The target is the bacterial cell division protein ZapB, with this sequence: MNSEAKTVLKNYSQLVDRIKKLIIVINKQNGIKRELQKKVEELEQKLNSRVIENETLELKEELKKVKHENKILKEKETHIKTKIERLAVKLEQLHL

The starting design is a helical minibinder of 89 residues: GDDDDDDDDDDDYAREFIRLLKEMLYILKKAVDNDGNADDALKALERVVKKGNGKNFEKMLEAFAKKNPDSGDIIQELKDAIDELDEEA

Co-folded model of the target and the binder:
């Protein structure tokens, strides 16, 4: 196998390893996102059904925190999707 | 007579390698869009990798490198982009 093909093989092997690791991270983040979305829905229902001032303040702070975490994960998801689409376009541009 | 051994096979080999790369990106895209578990995505990736590890895989690498003289850089660019995604994720 020639030198150029050996370089391609080495980079391909590293690419496969990186993709495996990224799949695990993405799946973990998707799970966390679902849990946070459920918490937002639960806290909003509690706020709609309660008028007790002390409990409402604690719920509002928790809701703000959970919404912030959810926003961060949604931004990461959008960035990942955009970069994957860009990589797919680059592959379409390869000459044969 | 002599069998005509196929330079046309180099084009097919290079296209098949690109197809493997595209399948891997598609698996990533599904993982992002799908709230499925990692096991399904990793099994799909394993099947794609097994398709590429056959007897013809060395020919695929050589054909891809020949057709795309900067091909090492392209694969490295993909790897670097995946590494950036991992840091952001």
């Amino acid at each position: 196998m020639n030198s150029e093909a050996k370089t391609v093989l080495k980079n391909y092997s590293q690419l496969v390893d990186r993709i495996k690791k990224l799949i695990i991270v993405i799946n973990k983040q998707n799970g966390i996102k679902r849990e946070l979305q459920k918490k937002v829905e639960e806290l909003e229902q509690k706020l709609n059904s309660r008028v007790i001032e002390n409990e409402t303040l604690e719920l509002k702070e928790e809701l703000k925190k959970v919404k912030h975490e959810n926003k961060i994960l949604k931004e990461k998801e959008t960035h990942i999707k955009t970069k994957i689409e860009r990589l797919a376009v680059k592959l379409e541009q390869l000459h044969l | 007579g002599d069998d005509d051994d196929d330079d046309d096979d180099d084009d097919d080999y290079a296209r098949e390698f690109i197809r493997l790369l595209k399948e891997m990106l598609y698996i990533l895209k599904k993982a992002v869009d799908n709230d499925g578990n990692a096991d399904d995505a990793l099994k799909a990736l394993e099947r794609v990798v097994k398709k590429g590890n056959g007897k013809n895989f060395e020919k695929m690498l050589e054909a891809f490198a020949k057709k795309n003289p900067d091909s090492g850089d392209i694969i490295q660019e993909l790897k670097d982009a995946i590494d950036e995604l991992d840091e952001e994720a």

All structures and contacts here, and every rise, fall or standstill in affinity, are estimated by computation rather than measured.

The binder lies across helical stretches from both ends of the target's sequence. Its first helix sets Leu21, Met24, Leu25 and Leu28 against a largely hydrophobic surface that includes the target's Tyr12, Ile19, Leu22, Ile84, Leu87 and Leu91. Its fourth helix meets the same surface through Leu78, Ile82 and Leu85, while the second and third cover more of the target's N-terminal stretch. Salt bridges flank this core, among them binder Lys22 with target Glu92 and binder Asp83 with target Arg18. Each step changes the binder and is compared with the running best, initially the starting design.

The first step is Leu28 to Ile. Once this change is in the sequence, predicted affinity is far higher. The side chain keeps the target's Leu22 and Ile84 and trades Ile23 for Ile19. Isoleucine is the same size as leucine but branches nearer the backbone, so shape probably suits it to this hydrophobic patch. This variant becomes the running best.

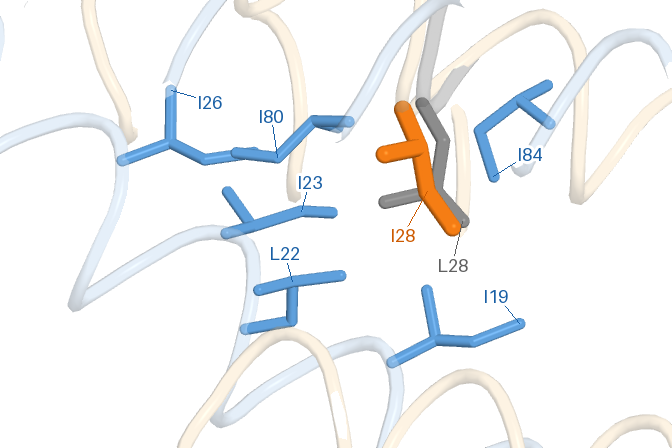
Leu28 to Ile near the target's Ile19, Leu22, Ile23 and Ile84, with the old side chain gray, the new one orange and target residues blue. Only one of the repeated predictions is pictured each time, with dashes for its possible hydrogen bonds; the text follows the consensus of the predictions, so the two can differ.

As a result of the next changes, Phe57 to Ile and Lys79 to Ile, computed affinity holds. Ile57 rests on the target's Tyr12 as the ring did. Ile79 keeps the target's Gln14, leaves Arg18, and reaches Asn11 and Leu15. The pair seems to swap contacts for others of similar worth, and neither change is kept.

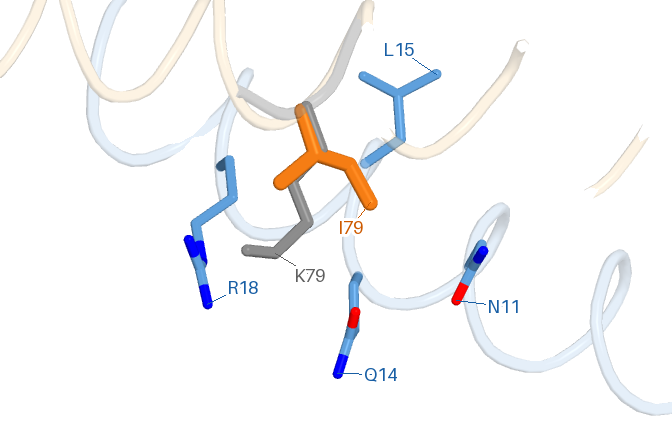
Lys79 to Ile beside the target's Asn11, Gln14, Leu15 and Arg18.

For the Leu61 to Val variant, the predicted verdict is inconsequential. Valine still touches the target's Val8 and Leu9 and adds Ala5, so a shorter hydrophobic group appears sufficient here. The running best stays as it is.

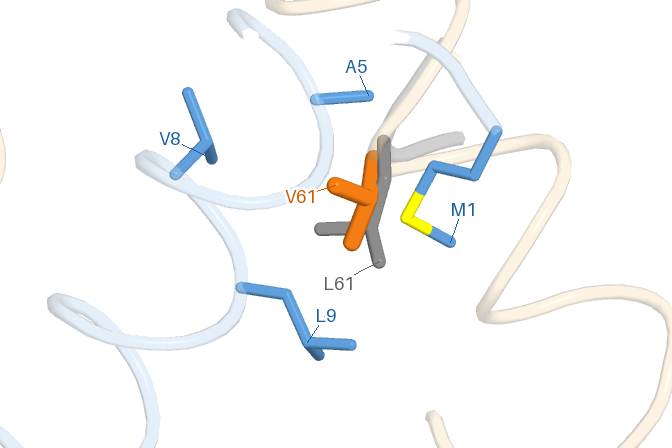
Leu61 to Val with the target's Ala5, Val8 and Leu9.

Modelled affinity following Asp35 to His and Ala81 to Ile turns out lower. In a binder loop, His35 gives up a salt bridge to the target's Lys33 for contact with Asn30 and a backbone hydrogen bond to Arg34. Ile81 adds the target's Lys83 to Leu87, but binder Leu78 loses target Leu91. Either the missing charge pair or crowding could be responsible, and both changes are dropped.

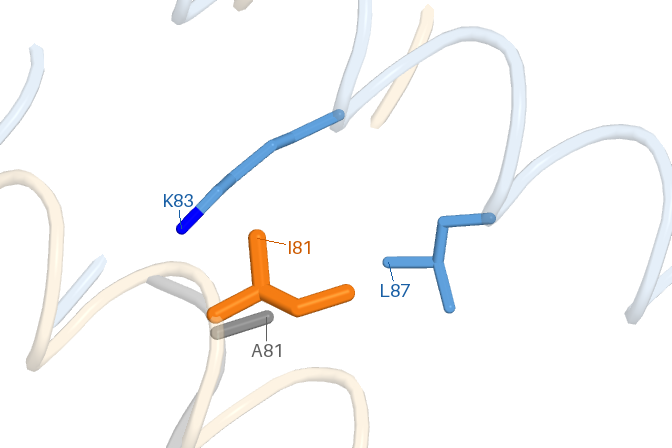
Ala81 to Ile facing the target's Lys83 and Leu87.

I'd call Ile75 to Val neutral for predicted binding. Valine retains the target's Asn11 and Leu15 and also meets Tyr12, which suggests that the extra carbon of isoleucine matters little. The running best keeps Ile75.

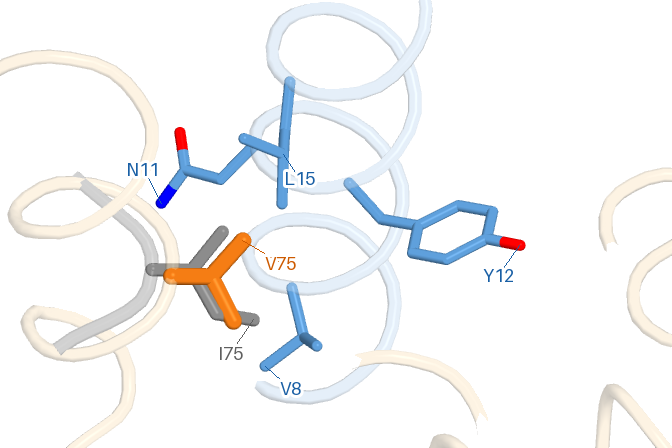
Ile75 to Val among the target's Val8, Asn11, Tyr12 and Leu15.

Once Phe57 to Ile, Leu61 to Val, Gly72 to Ala and Ala89 to Leu are in the sequence, affinity is predicted to be higher. Ile57 and Val61 keep their old partners and add the target's Leu9 and Ala5, respectively. Where glycine only grazed the target's Asn11, Ala72 packs against Thr7 and makes backbone hydrogen bonds to Glu4 and Asn11. Leu89 turns a faint touch at the binder's tip into packing against the target's Val25, Gln29, Lys76 and Ile80.

The first two changes made no difference in earlier steps, so the gain plausibly comes from alanine steadying the helix or leucine covering more surface, though neither is tested alone. All four are carried forward.

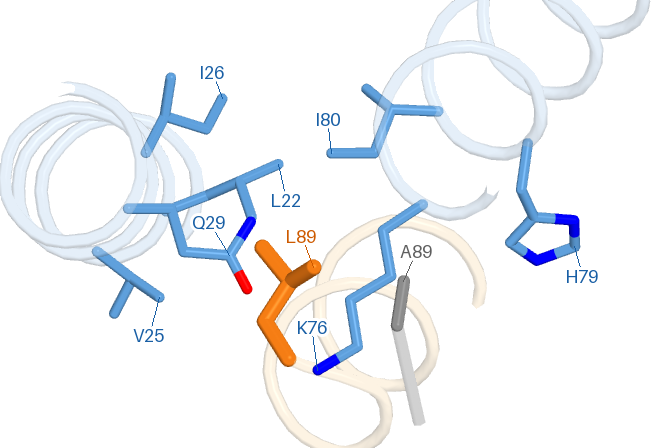
Ala89 to Leu near the target's Val25, Gln29, Lys76 and Ile80.

As a result of Lys22 to Val and Leu25 to Trp, expected affinity decreases. Val22 still touches the target's Leu91 but cannot form the salt bridge to Glu92. Trp25 reaches the target's Leu15 and Leu91 while losing Ala88. The ring may be too bulky for the core, or the charge pair may be missed. The variant is set aside.

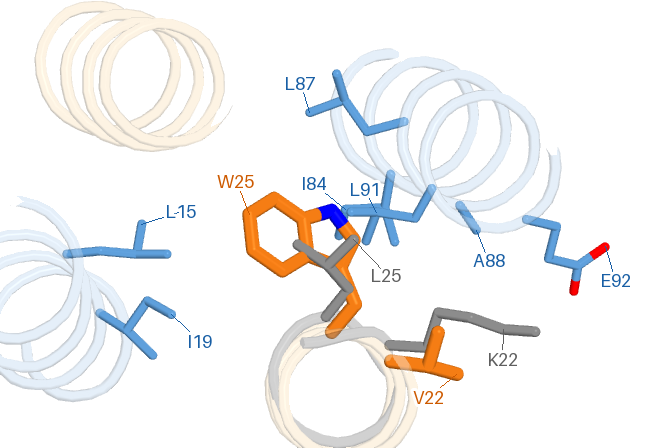
Leu25 to Trp and Lys22 to Val, with the target's Leu15, Ala88, Leu91 and Glu92.

For Arg15 to Glu with Leu85 to Phe, the computed verdict is detrimental. Arginine lay against the target's terminal Leu96, which glutamate hardly reaches, and the new negative charge may be unwelcome near the chain's carboxyl end. Phe85 keeps the target's Leu22, Ile80 and Lys83 and adds Ile84, yet that does not rescue the pair. Neither change is kept.

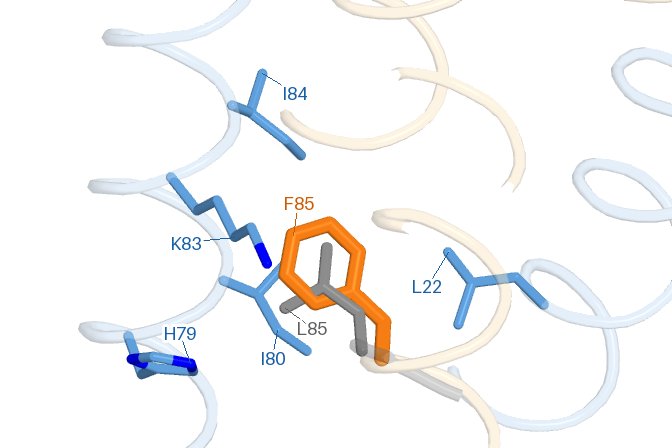
Leu85 to Phe against the target's Leu22, Ile80, Lys83 and Ile84.

Predicted affinity following Asp83 to Ser turns out unchanged. A hydrogen bond to the target's Arg18 replaces the salt bridge and packing there, suggesting that this particular charge pair is dispensable. Asp83 remains in the running best.

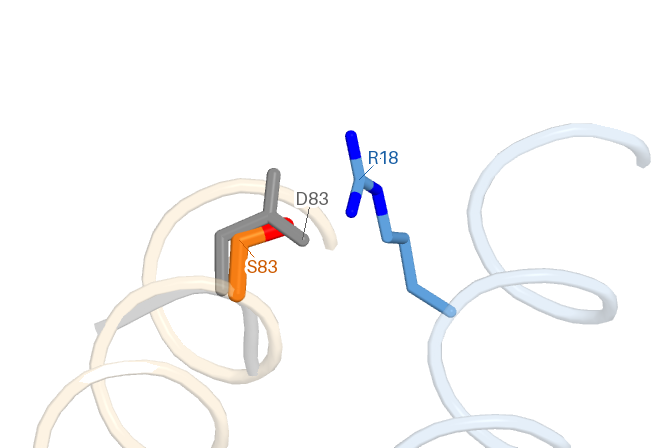
Asp83 to Ser next to the target's Arg18.

I'd call Leu25 to Ala with Asp83 to Asn a loser for predicted binding. Leucine packed against the target's Ile84, Leu87 and Ala88, whereas alanine only brushes Ile84. Asn83 hydrogen bonds to the target's Arg18, as the tolerated serine did, so the hollow left at position 25 is the likelier cause. Both changes are discarded.

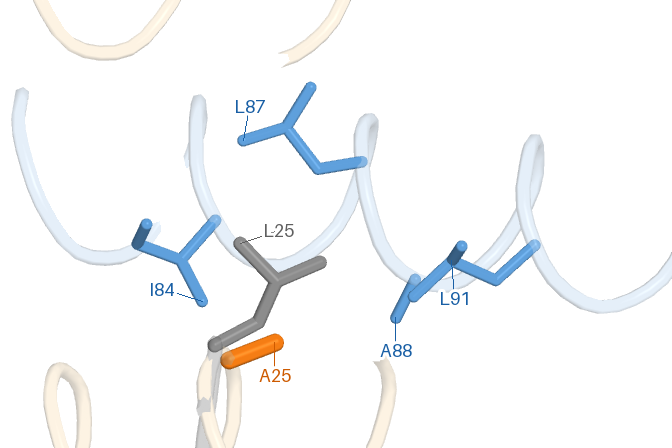
Leu25 to Ala opposite the target's Ile84, Leu87 and Ala88.

Once Ile28 to Leu and Ala41 to Asn are in the sequence, modelled affinity is far lower. Restoring leucine forfeits the target's Ile19, and polar Asn41 scarcely meets the target's Ile23, on which alanine sat. Undoing the first step probably explains much of the fall, although asparagine may contribute. The running best stands.

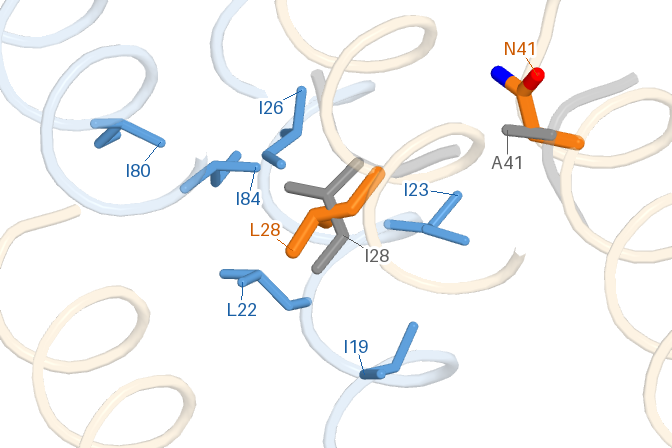
Ile28 to Leu and Ala41 to Asn, with the target's Ile19, Leu22, Ile23 and Ile84.

As a result of Ala41 to Trp, Ile75 to Tyr, Ile82 to Met and Asp83 to Tyr, predicted affinity decreases sharply. Despite its size, Trp41 makes little contact with the target's Ile23, while Tyr75 adds target Val8. Met82 keeps the target's Arg18 but lets go of Ile19 and Leu22, and Tyr83 lies against Arg18 without a salt bridge. Lost core packing at 82 is a plausible culprit, but the changes cannot be separated, and none is kept.

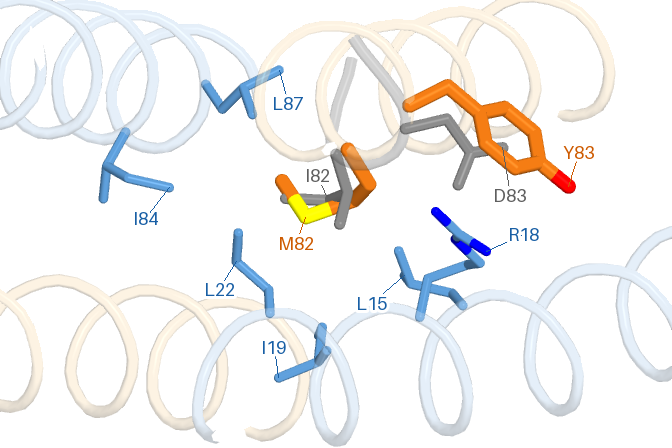
Ile82 to Met and Asp83 to Tyr, with the target's Arg18, Ile19 and Leu22.

For the Leu21 to Phe variant, the modelled verdict is detrimental. The ring keeps the target's Tyr12 and Leu91 and gains Leu15. However, binder Met24 and Ile75 lose Tyr12, and binder Leu78 loses Leu91. The larger side chain seems to gain its contact by displacing its neighbors, and Leu21 stays.

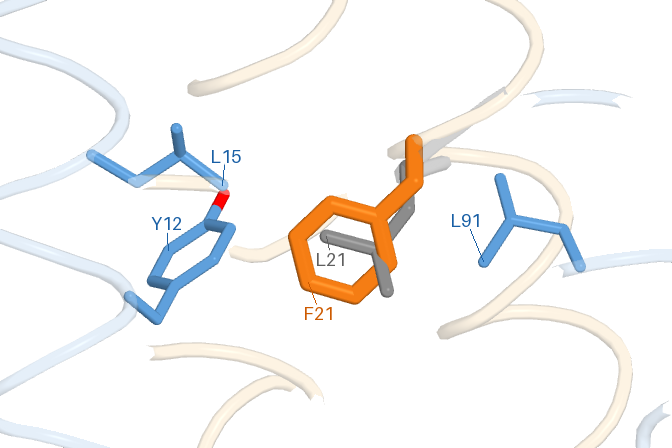
Leu21 to Phe among the target's Tyr12, Leu15 and Leu91.

Computed affinity following Ala81 to Leu turns out lower. Leucine touches only the target's Leu87, as alanine did. Just as in the variant carrying Ile81, binder Leu78 loses target Leu91 and binder Lys29 loses target Lys81. The repetition suggests there is little room at this binder position, and alanine is retained.

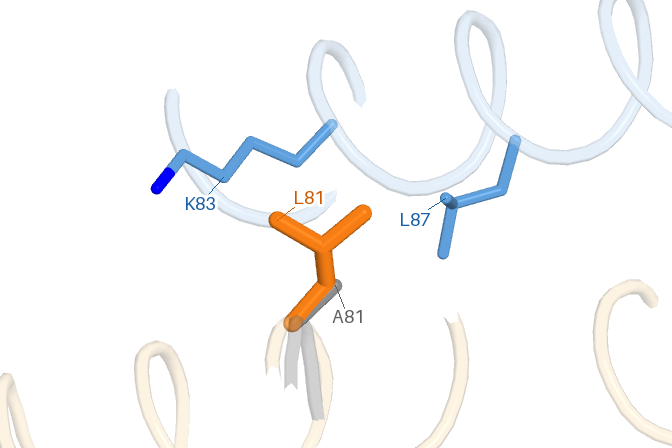
Ala81 to Leu facing the target's Lys83 and Leu87.

I'd call Asn68 to Val with Leu85 to Ile a winner for predicted binding. In a binder loop, valine packs against the target's Leu94, a hydrophobic partner that asparagine barely reached. Ile85 keeps the target's Leu22, Ile80 and Lys83 and adds Ile84. Phe85 also reached Ile84 in a variant that fared worse, so that contact is no guarantee, and the credit cannot be divided. Both changes join the running best.

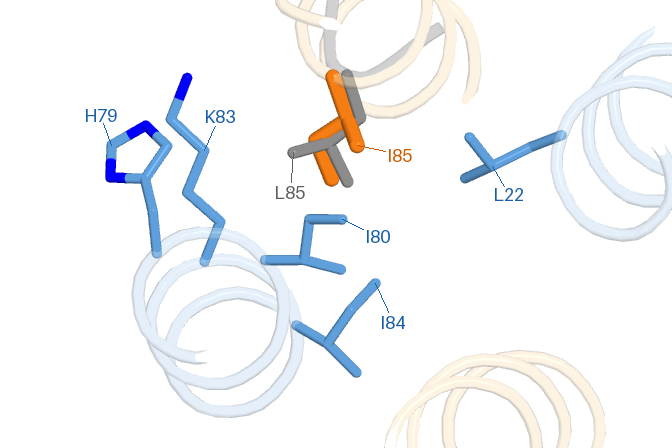
Leu85 to Ile against the target's Leu22, Ile80, Lys83 and Ile84.

Once Lys79 to Ile is in the sequence by itself, expected affinity is unchanged. Isoleucine keeps the target's Gln14, Leu15 and Arg18 and adds Asn11. Removing a positive charge near arginine might seem helpful, but this partly polar patch apparently accepts either side chain. The change is not adopted.

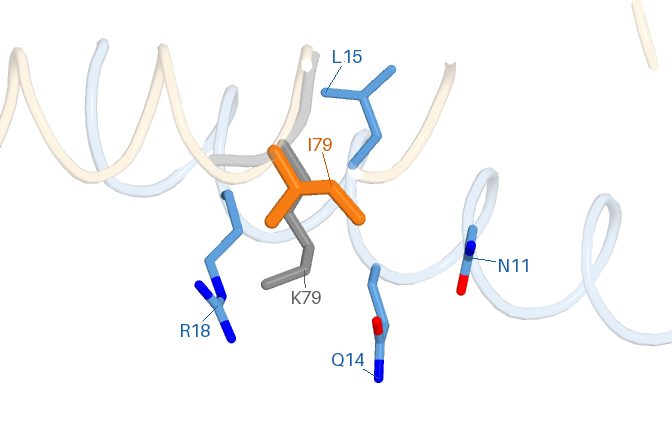
Lys79 to Ile alongside the target's Asn11, Gln14, Leu15 and Arg18.

As a result of Lys79 to Ile together with Glu88 to Leu, predicted affinity holds. Ile79 repeats its previous contacts. Leu88 exchanges a salt bridge to the target's Lys83 and a hydrogen bond to His79 for packing on His79 and a backbone hydrogen bond to Lys76. That looks like an even trade, and the running best is unaltered.

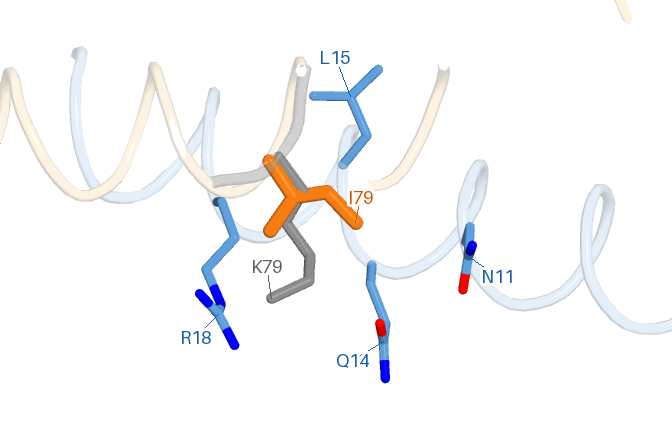
Lys79 to Ile, shown with the target's Asn11, Gln14, Leu15 and Arg18.

For Met24 to Leu, Asp33 to Ala, Ala72 to Glu and Ile85 to Trp, the computed verdict is strongly detrimental. Leu24 keeps the target's Ile19 but loses Tyr12 and Val16, and Ala33 gives up the salt bridge to target Lys81. Glu72 loses the backbone hydrogen bonds and brings a like charge close to the target's Glu4. Trp85 shifts from the target's Lys83 and Ile84 toward Ile26, Gln29, Lys76 and Glu77. Any of these could hurt, and all are rejected.

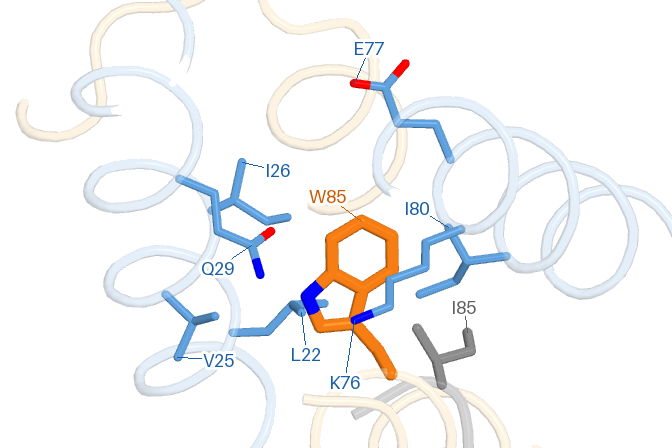
Ile85 to Trp near the target's Leu22, Ile26, Gln29, Lys76, Glu77 and Ile80.

The overall best design carries Leu28 to Ile, Phe57 to Ile, Leu61 to Val, Asn68 to Val, Gly72 to Ala, Leu85 to Ile and Ala89 to Leu. It is predicted to bind far better than the start, with a confidently modelled interface.

Its sequence is: GDDDDDDDDDDDYAREFIRLLKEMLYIIKKAVDNDGNADDALKALERVVKKGNGKNIEKMVEAFAKKVPDSADIIQELKDAIDEIDEEL

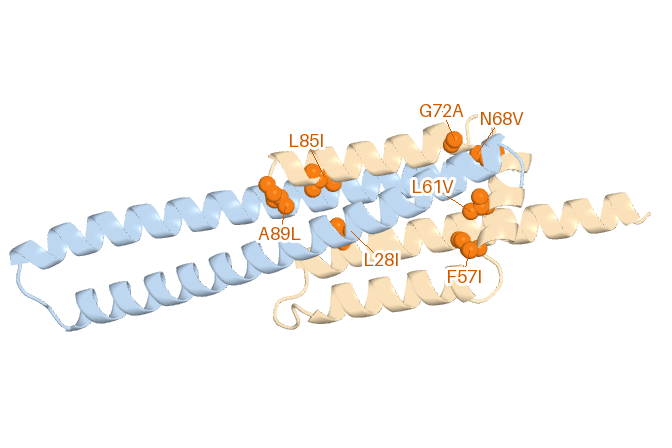
The final complex, with the target pale blue, the binder pale orange and side chains that differ from the start as orange spheres.

Against ZapB, the predictions favor a closely fitted aliphatic core. The clearest preference is isoleucine at binder position 28, against the target's Ile19, Leu22 and Ile84. Leucine at 21 and a small alanine at 81 also have direct support. Steps with several changes point, less firmly, to keeping Met24, Leu25, Ala41 and Ile82 and to using isoleucine at 85. Around the rim, the favored designs have Val68 on target Leu94, Ala72 by target Thr7, and Leu89 on target Val25 and Ile80.

Binder positions 57, 61 and 75 tolerate smaller aliphatic residues, and the charges at 79, 83 and 88 appear replaceable. Binder Arg15 and the salt bridges from Lys22, Asp33 and Asp35 are safer kept, since each was removed only in variants predicted to bind less well. The predictions discourage enlarging core residues into aromatic rings, hollowing out position 25, adding bulk at 41 or 81, and placing an acid beside the target's Glu4. A new contact seems worth having only when the neighboring side chains can keep their fit.